# A nanobody against ribonuclease VapC

The target was the bacterial ribonuclease VapC: MQSVLVDTSVWIDYFGGGARSAALETLIDDNLIVTNELILAELLPYLKIRRQLTVISLLETVRRLPLLIDWQDIIAMQIRCLRSGANGVGIPDLVIAQNALSGAGAIYSLDKHFQLIKRVCPRLVLFA

The starting nanobody, numbered sequentially along its chain, was: EVQLVESGGGLVQAGGSLRLSCVASGIDVEDAFLAWYRQPPGNERDWVATIFLEYIGYADSVKGRFTVSRDNAKNTLYLQMNSLEPEDTATYYCWDVGSQIWGQGTLVTVSS

Here is the predicted structure of the unmutated complex.
């Protein structure tokens, strides 16, 4: 089974008890989820300050994809986004998309920017 | 110690609007991980919305009608509820995910 890179937005919804992350529990139970250092850098500081130990322990068990960045490809992707009118896609979104393309089967995100990225990068697979 | 106090509930006719407030102490709403929940009479608490940093998420049943916002100067979280329906009748709670503290709730009743 292909792994699923779970981005920050899904984790936030999950910890807040939201309905938009409902598939996450099944993916965790099936050992299909991965993360990377960028996503962890967005989540862990707040959790550690607030001593959310159970949540931190869960995140620490998630397998990490190596975050190897091809910056020329990131620049090319942003040029394609801008030319297609997909304004507002940030560099972190492109890094996450590149990481998913190289090391995961799909990305699970609640951020609509990944739909925009997929239009200029059709190989990107969006979970659900 | 974290405290959350909801207010602004009341009786409103269907189609009307209300704004709920959640005044926080012991945390700063600017960077807090907060959610709105509601408990319809005789039912479980249901998720309504979450706000953390730039993320704001809504339950499908309220999307487009409810809006979450902050006033950092007053350390207050708001829930603007428009186009209210009788199904929105519930006690509304704010919840601090970080501390696991709930407010006492504020009752909203929507009459037809």
């Amino acid at each position: 089974m292909q792994s699923v890179l779970v981005d920050t937005s899904v984790w936030i919804d999950y910890f807040g008890g939201g309905a938009r992350s409902a598939a996450l529990e099944t993916l965790i139970d099936d050992n299909l989820i991965v993360t990377n250092e960028l996503i962890l850098a967005e989540l862990l500081p707040y959790l550690k300050i607030r001593r959310q130990l159970t949540v931190i322990s869960l995140l620490e068990t998630v397998r990490r994809l190596p975050l190897l960045i091809d910056w020329q490809d990131i620049i090319a992707m942003q040029i394609r986004c801008l030319r297609s009118g997909a304004n507002g896609v940030g560099i972190p979104d492109l890094v996450i998309a590149q990481n998913a393309l190289s090391g995961a089967g799909a990305i699970y995100s609640l951020d609509k920017h990944f739909q925009l990225i997929k239009r200029v990068c059709p190989r990107l697979v969006l979970f659900a | 110690e974290v405290q959350l106090v909801e207010s602004g509930g009341g009786l409103v006719q269907a189609g009307g609007s209300l704004r709920l407030s959640c005044v926080a102490s012991g945390i700063d709403v600017e960077d807090a991980f907060l959610a709105w929940y509601r408990q319809p009479p005789g039912n479980e608490r249901d998720w309504v919305a979450t706000i953390f940093l730039e993320y704001i998420g809504y339950a499908d049943s309220v999307k487009g009608r409810f809006t979450v916002s902050r006033d950092n100067a007053k350390n207050t979280l708001y829930l603007q509820m428009n186009s209210l329906e009788p199904e929105d009748t519930a006690t509304y709670y704010c919840w601090d995910v970080g501390s696991q503290i709930w407010g006492q709730g504020t009752l909203v009743t929507v009459s037809s």

All structures and binding effects described here are predictions, and however plausible they seem, none was measured.

## The CDR2 and CDR3 loops

The first mutant, F52->W in the binder's CDR2, was predicted to be severely damaging. F52 had packed against target I12 and Y46, whereas the tryptophan mutant could not be docked reliably. The larger ring may not have fitted between these hydrophobic neighbours.

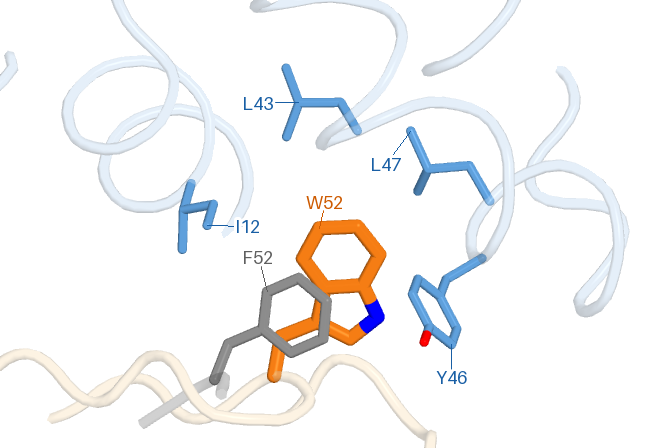
F52->W is shown near target I12, L43, Y46 and L47, with the old side chain gray, the new one orange and the target's residues blue. Here and below, any dashes link polar atoms that lie close in one sampled model; the text follows the consensus of the predictions, so the two can differ.

With W95->S in CDR3, computed binding went down sharply. W95 had rested on target G16, and without it the binder's placement became uncertain. Glycine leaves the backbone exposed to a flat ring, a surface that serine was probably too small to cover.

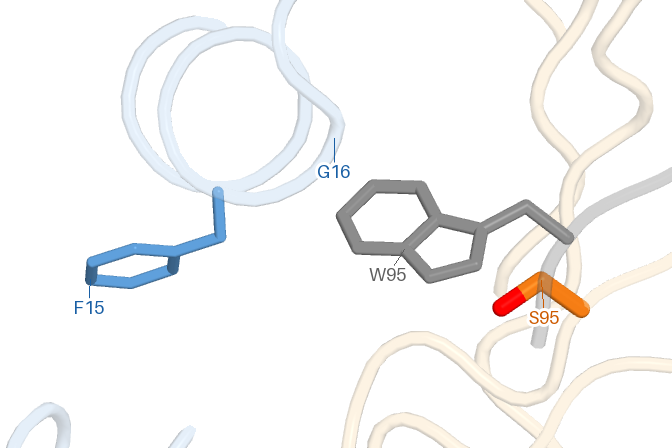
W95->S is shown beside target F15 and G16.

Combining Y55->F in CDR2 with G98->S in CDR3 was predicted to impair binding greatly. Y55 had packed on target S9, I12 and L110 and hydrogen-bonded to D13, while the backbone of G98 had bonded to target Q52. No dependable complex emerged. Losing the tyrosine hydroxyl could have mattered, but the two swaps were not separated.

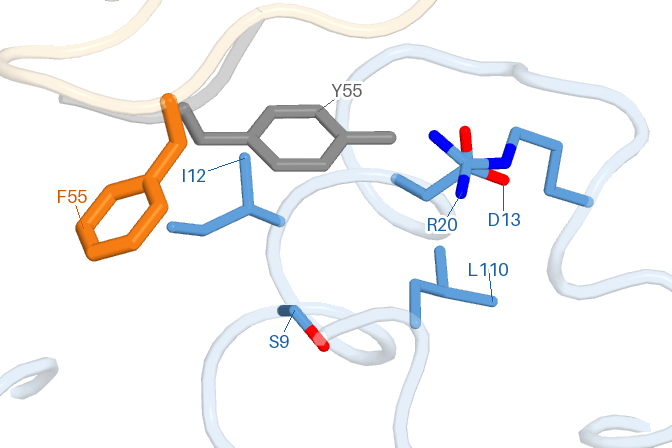
Y55->F, laid onto the earlier design's pose, is shown with target S9, I12, D13, R20 and L110.

The CDR2 swap L53->E was far inferior by the score. It left the binding mode unresolved, although L53 had made no consistent contact with the target. The contacts did not explain this result.

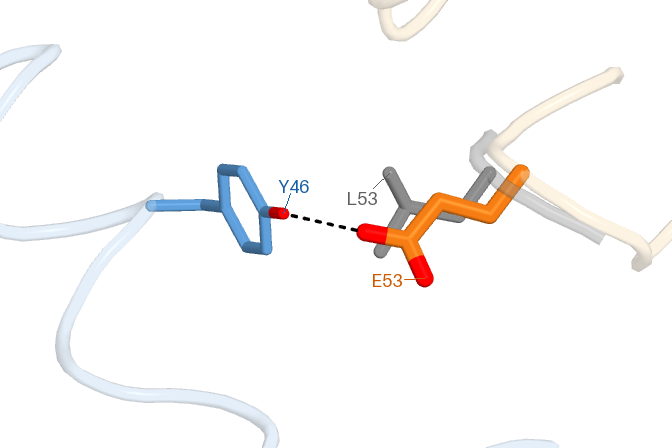
L53->E is shown near target Y46.

## CDR3 near target Q52

A mutant carrying G98->F and S99->E was predicted to bind more tightly. G98 had offered a backbone hydrogen bond to target Q52, which S99 only grazed. Now F98 packed against target L47, R50 and Q52, E99 formed a salt bridge with R50, and binder V97 gained contact with target G16. Arginine can accept a ring along its side chain and an acid at its tip, so either swap could have helped. Both were carried into the new running best.

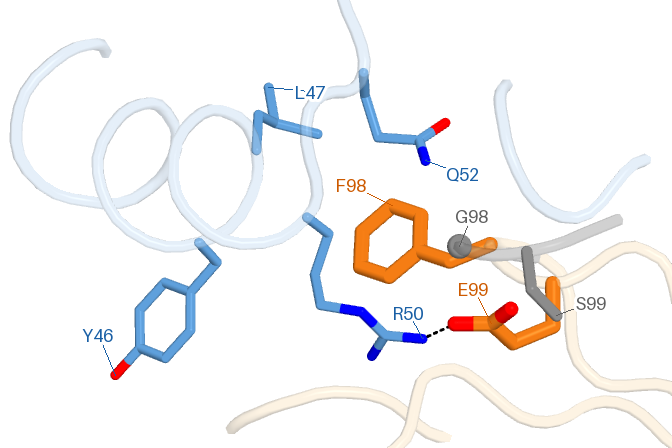
G98->F and S99->E are shown with target Y46, L47, R50 and Q52.

## CDR2 against target I12 and its neighbours

Y55->K was predicted to be highly damaging. In the running best, Y55 packed on target S9, I12, D13 and L110 and hydrogen-bonded to D13 and R20. Lysine might in principle have paired with D13, but the mutant found no convincing position. A flexible, charged chain seemed a poor substitute for the ring.

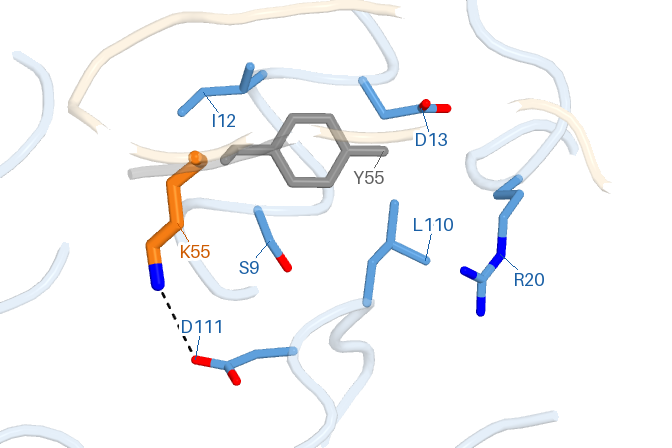
Y55->K is shown with target S9, I12, D13, R20, L110 and D111.

Computed binding also fell steeply for F52->M with Y55->F. Methionine removed the ring that had lain on target I12 and Y46, and phenylalanine lacked the hydroxyl for bonding to D13 and R20. The complex could not be modelled with confidence, and either change may have been responsible.

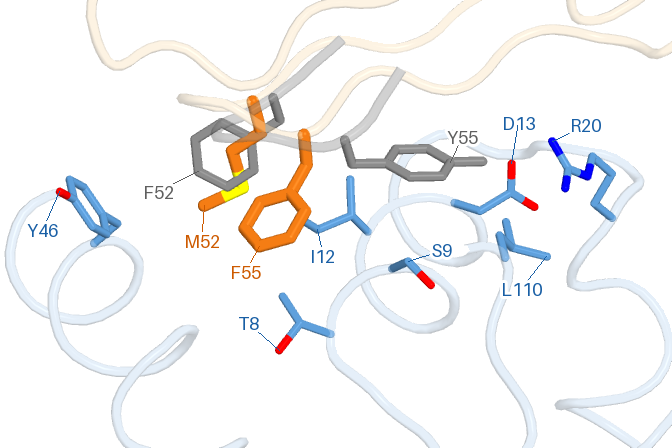
Y55->F and F52->M are shown with target T8, S9, I12, D13, R20, Y46 and L110.

The Y55->R mutant was predicted to bind much more weakly. Arginine packed on target T8 and I12, but lost tyrosine's hydrogen bonds and its packing on S9, D13 and L110. Together with the lysine result, this suggested that positive charge could not replace a ring with a polar tip.

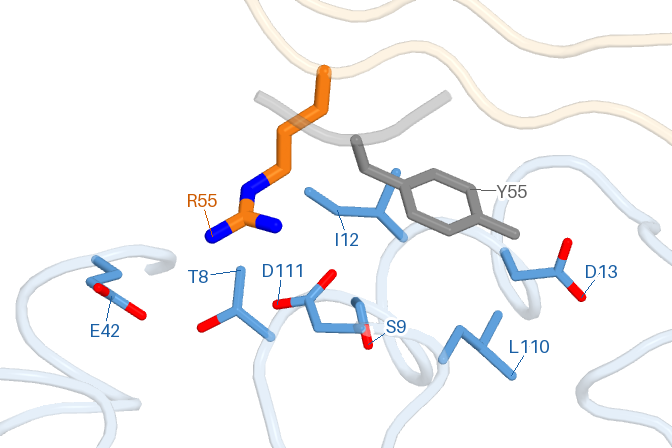
Y55->R is shown with target T8, S9, I12, D13, E42, L110 and D111.

Pairing L53->F with Y55->T was predicted to impair binding severely, and no reliable pose was found. In the running best, L53 touched target Y46, where a ring may have fitted less well. Threonine retained a hydroxyl but was probably too short to span the surface Y55 had covered. Neither effect was isolated.

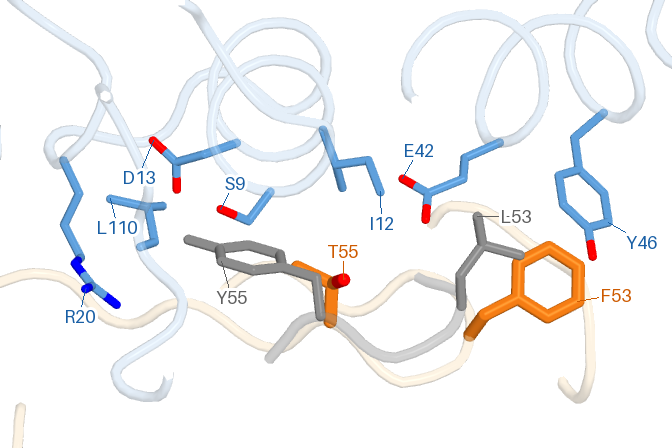
Y55->T and L53->F are shown with target S9, I12, D13, R20, E42, Y46 and L110.

F52->Y together with Y55->T was likewise far inferior by the score, with no settled docking position. One swap added a hydroxyl to the ring against target I12 and Y46, and the other removed the ring against S9, I12, D13 and L110. Because Y55->T was present again, this said little about tyrosine alone at position 52.

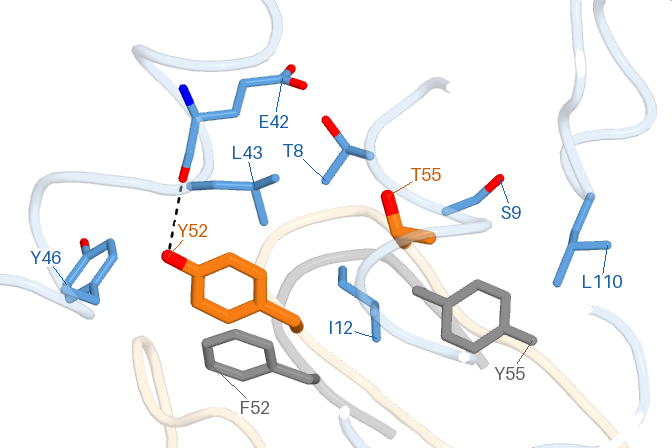
Y55->T and F52->Y are shown with target T8, S9, I12, E42, L43, Y46 and L110.

## CDR1 and the flanks of CDR2

For F33->L in CDR1 with G57->D in CDR2, computed binding went down. F33 had covered target I12, F15 and G16, whereas leucine reached only F15. G57 had just brushed target R20; aspartate formed a salt bridge with it but also sat near the like-charged D13. Reduced packing and repulsion may have outweighed the gains, which included a bridge from binder D96 to target R50.

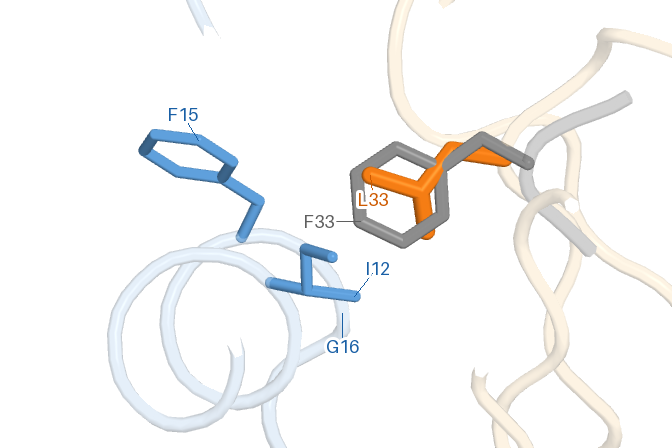
F33->L is shown with target I12, F15 and G16.

The CDR2 pair L53->R and Y58->D was predicted to be damaging. Arginine kept leucine's packing on target Y46 and added a hydrogen bond to the backbone of E42, while position 58 remained in marginal contact with target R20. Binder D60 gained a salt bridge to R20, but Y55 lost both its packing and its hydrogen bond with target D13. That loss may have cost more than the new bonds returned.

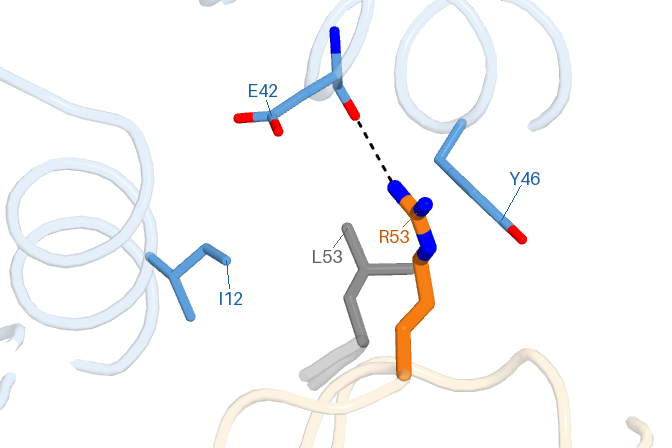
L53->R is shown with target I12, E42 and Y46.

## CDR3 position 98

The F98->A mutant was predicted to bind more weakly. Alanine still touched target Q52 and bonded to it through the backbone, but the packing on L47 and R50 disappeared. A new contact between binder D31 and target Y46 evidently did not compensate. This single swap indicated that the ring itself contributed, even with E99 present.

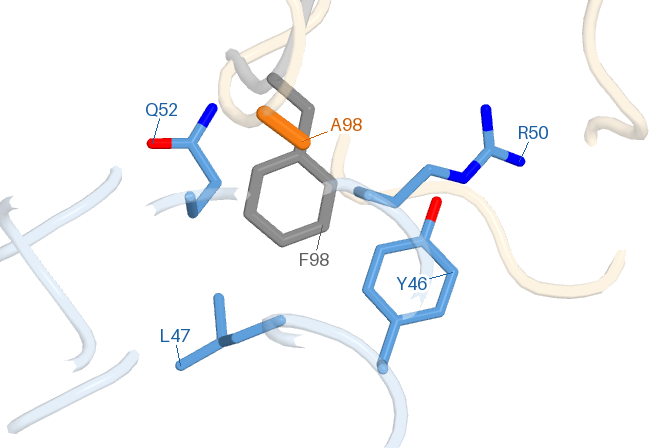
F98->A is shown with target Y46, L47, R50 and Q52.

## The surface around target D13 and G16

T50->Y in CDR2 was predicted to be advantageous. Threonine had scarcely reached target I12 and G16, whereas tyrosine packed on D13 and G16 and hydrogen-bonded to D13. Binder Y55 gave up its own bond to D13 and gained packing on target T8. In the framework, Y37 lost its bond to the target G16 backbone and W47 left target A19. The longer side chain apparently filled unused space while taking over as the aspartate's partner, and this mutant became the running best.

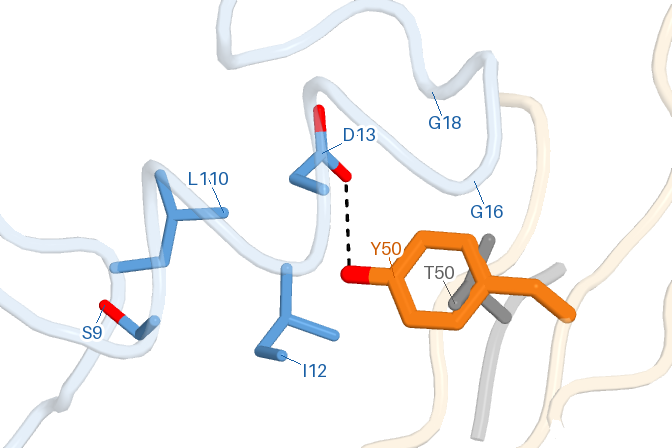
T50->Y is shown with target S9, I12, D13, G16, G18 and L110.

F33->R with Y50->H was predicted to impair binding drastically, and the binder could no longer be placed with confidence. Arginine introduced a charge where F33 had covered target I12, F15 and G16. Histidine may have been too short to reproduce the bond from Y50 to target D13. Their separate effects remained unknown.

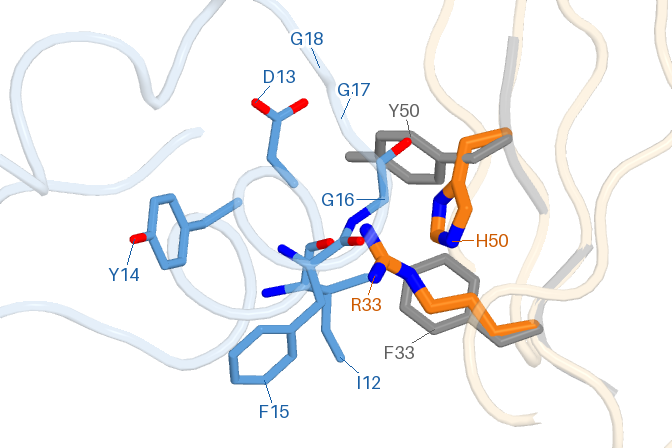
Y50->H and F33->R, laid onto the earlier design's pose, are shown with target I12, D13, Y14, F15, G16, G17 and G18.

## The edges of the interface

With Y58->V in CDR2 and Q100->K in CDR3, computed binding went up. Position 58 had no persistent target contact before or after. Q100 had none either, but lysine hydrogen-bonded to target Q52, whose amide oxygen can accept such a bond. This was a plausible source of the gain, although an indirect effect of valine could not be excluded. Both swaps entered the running best.

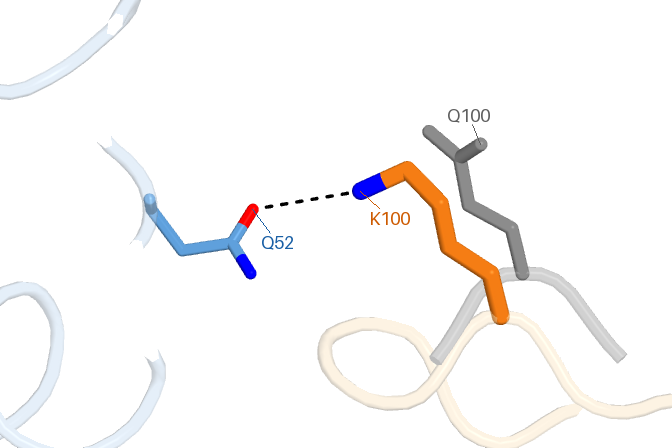
Q100->K is shown beside target Q52.

The mutant with A32->G in CDR1 and G57->I in CDR2 was far inferior by the score. Position 32 stayed out of steady contact, while isoleucine packed on target S9, I12 and L110, which glycine had not reached. The binder shifted: W47 lost its bond to the target G16 backbone and moved from G17 and G18 to A19 and R20, and Y37 bonded to G16 instead. Isoleucine may have crowded the surface used by Y55, or the new glycine may have loosened CDR1.

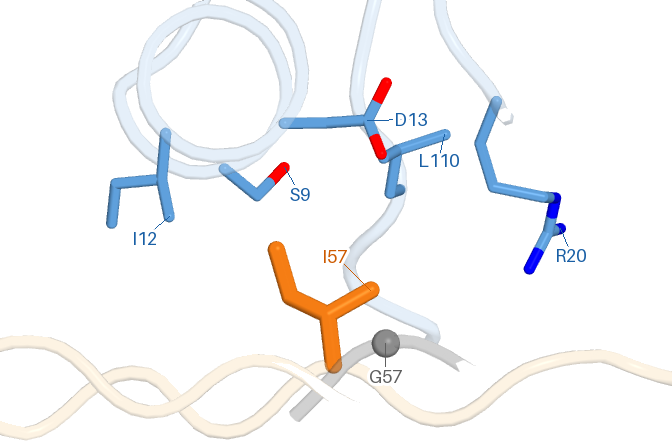
G57->I is shown with target S9, I12, D13, R20 and L110.

## What the target wants from a binder

The best design overall carried T50->Y, Y58->V, G98->F, S99->E and Q100->K. It was far superior to the start by the score, and its interface was modelled with confidence.

Its sequence was: EVQLVESGGGLVQAGGSLRLSCVASGIDVEDAFLAWYRQPPGNERDWVAYIFLEYIGVADSVKGRFTVSRDNAKNTLYLQMNSLEPEDTATYYCWDVFEKIWGQGTLVTVSS

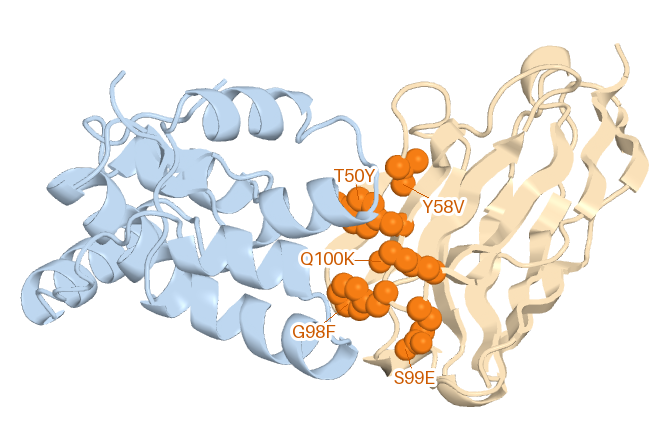
The final complex is shown with the target pale blue, the binder pale orange and the side chains that differ from the start as orange spheres.

The predictions favored an aromatic core against the target's helices. Binder F33 covered target I12, F15 and G16, while binder F52 lay on I12 and Y46, with L53 also on Y46. Tyrosine suited binder position 50, where it bonded to target D13, and position 55, where it covered target T8, S9 and I12. Framework W47 lay along target G16 to G18. Tryptophan was also preferred to serine at binder position 95, although it was not among the final contacts.

In CDR3, the predictions favored a ring at position 98 against target L47, R50 and Q52. An acid at 99 for target R50 and a hydrogen-bond donor at 100 for target Q52 belonged to the favored combination, but neither was tested alone.

The predictions argued against enlarging F52 to tryptophan, placing glutamate at 53, replacing Y55 with a basic residue, or shrinking W95 or F98. Replacing F33 or G57 also looked unfavorable, though only in paired swaps. New salt bridges and hydrogen bonds did not ensure better computed binding when existing packing was lost.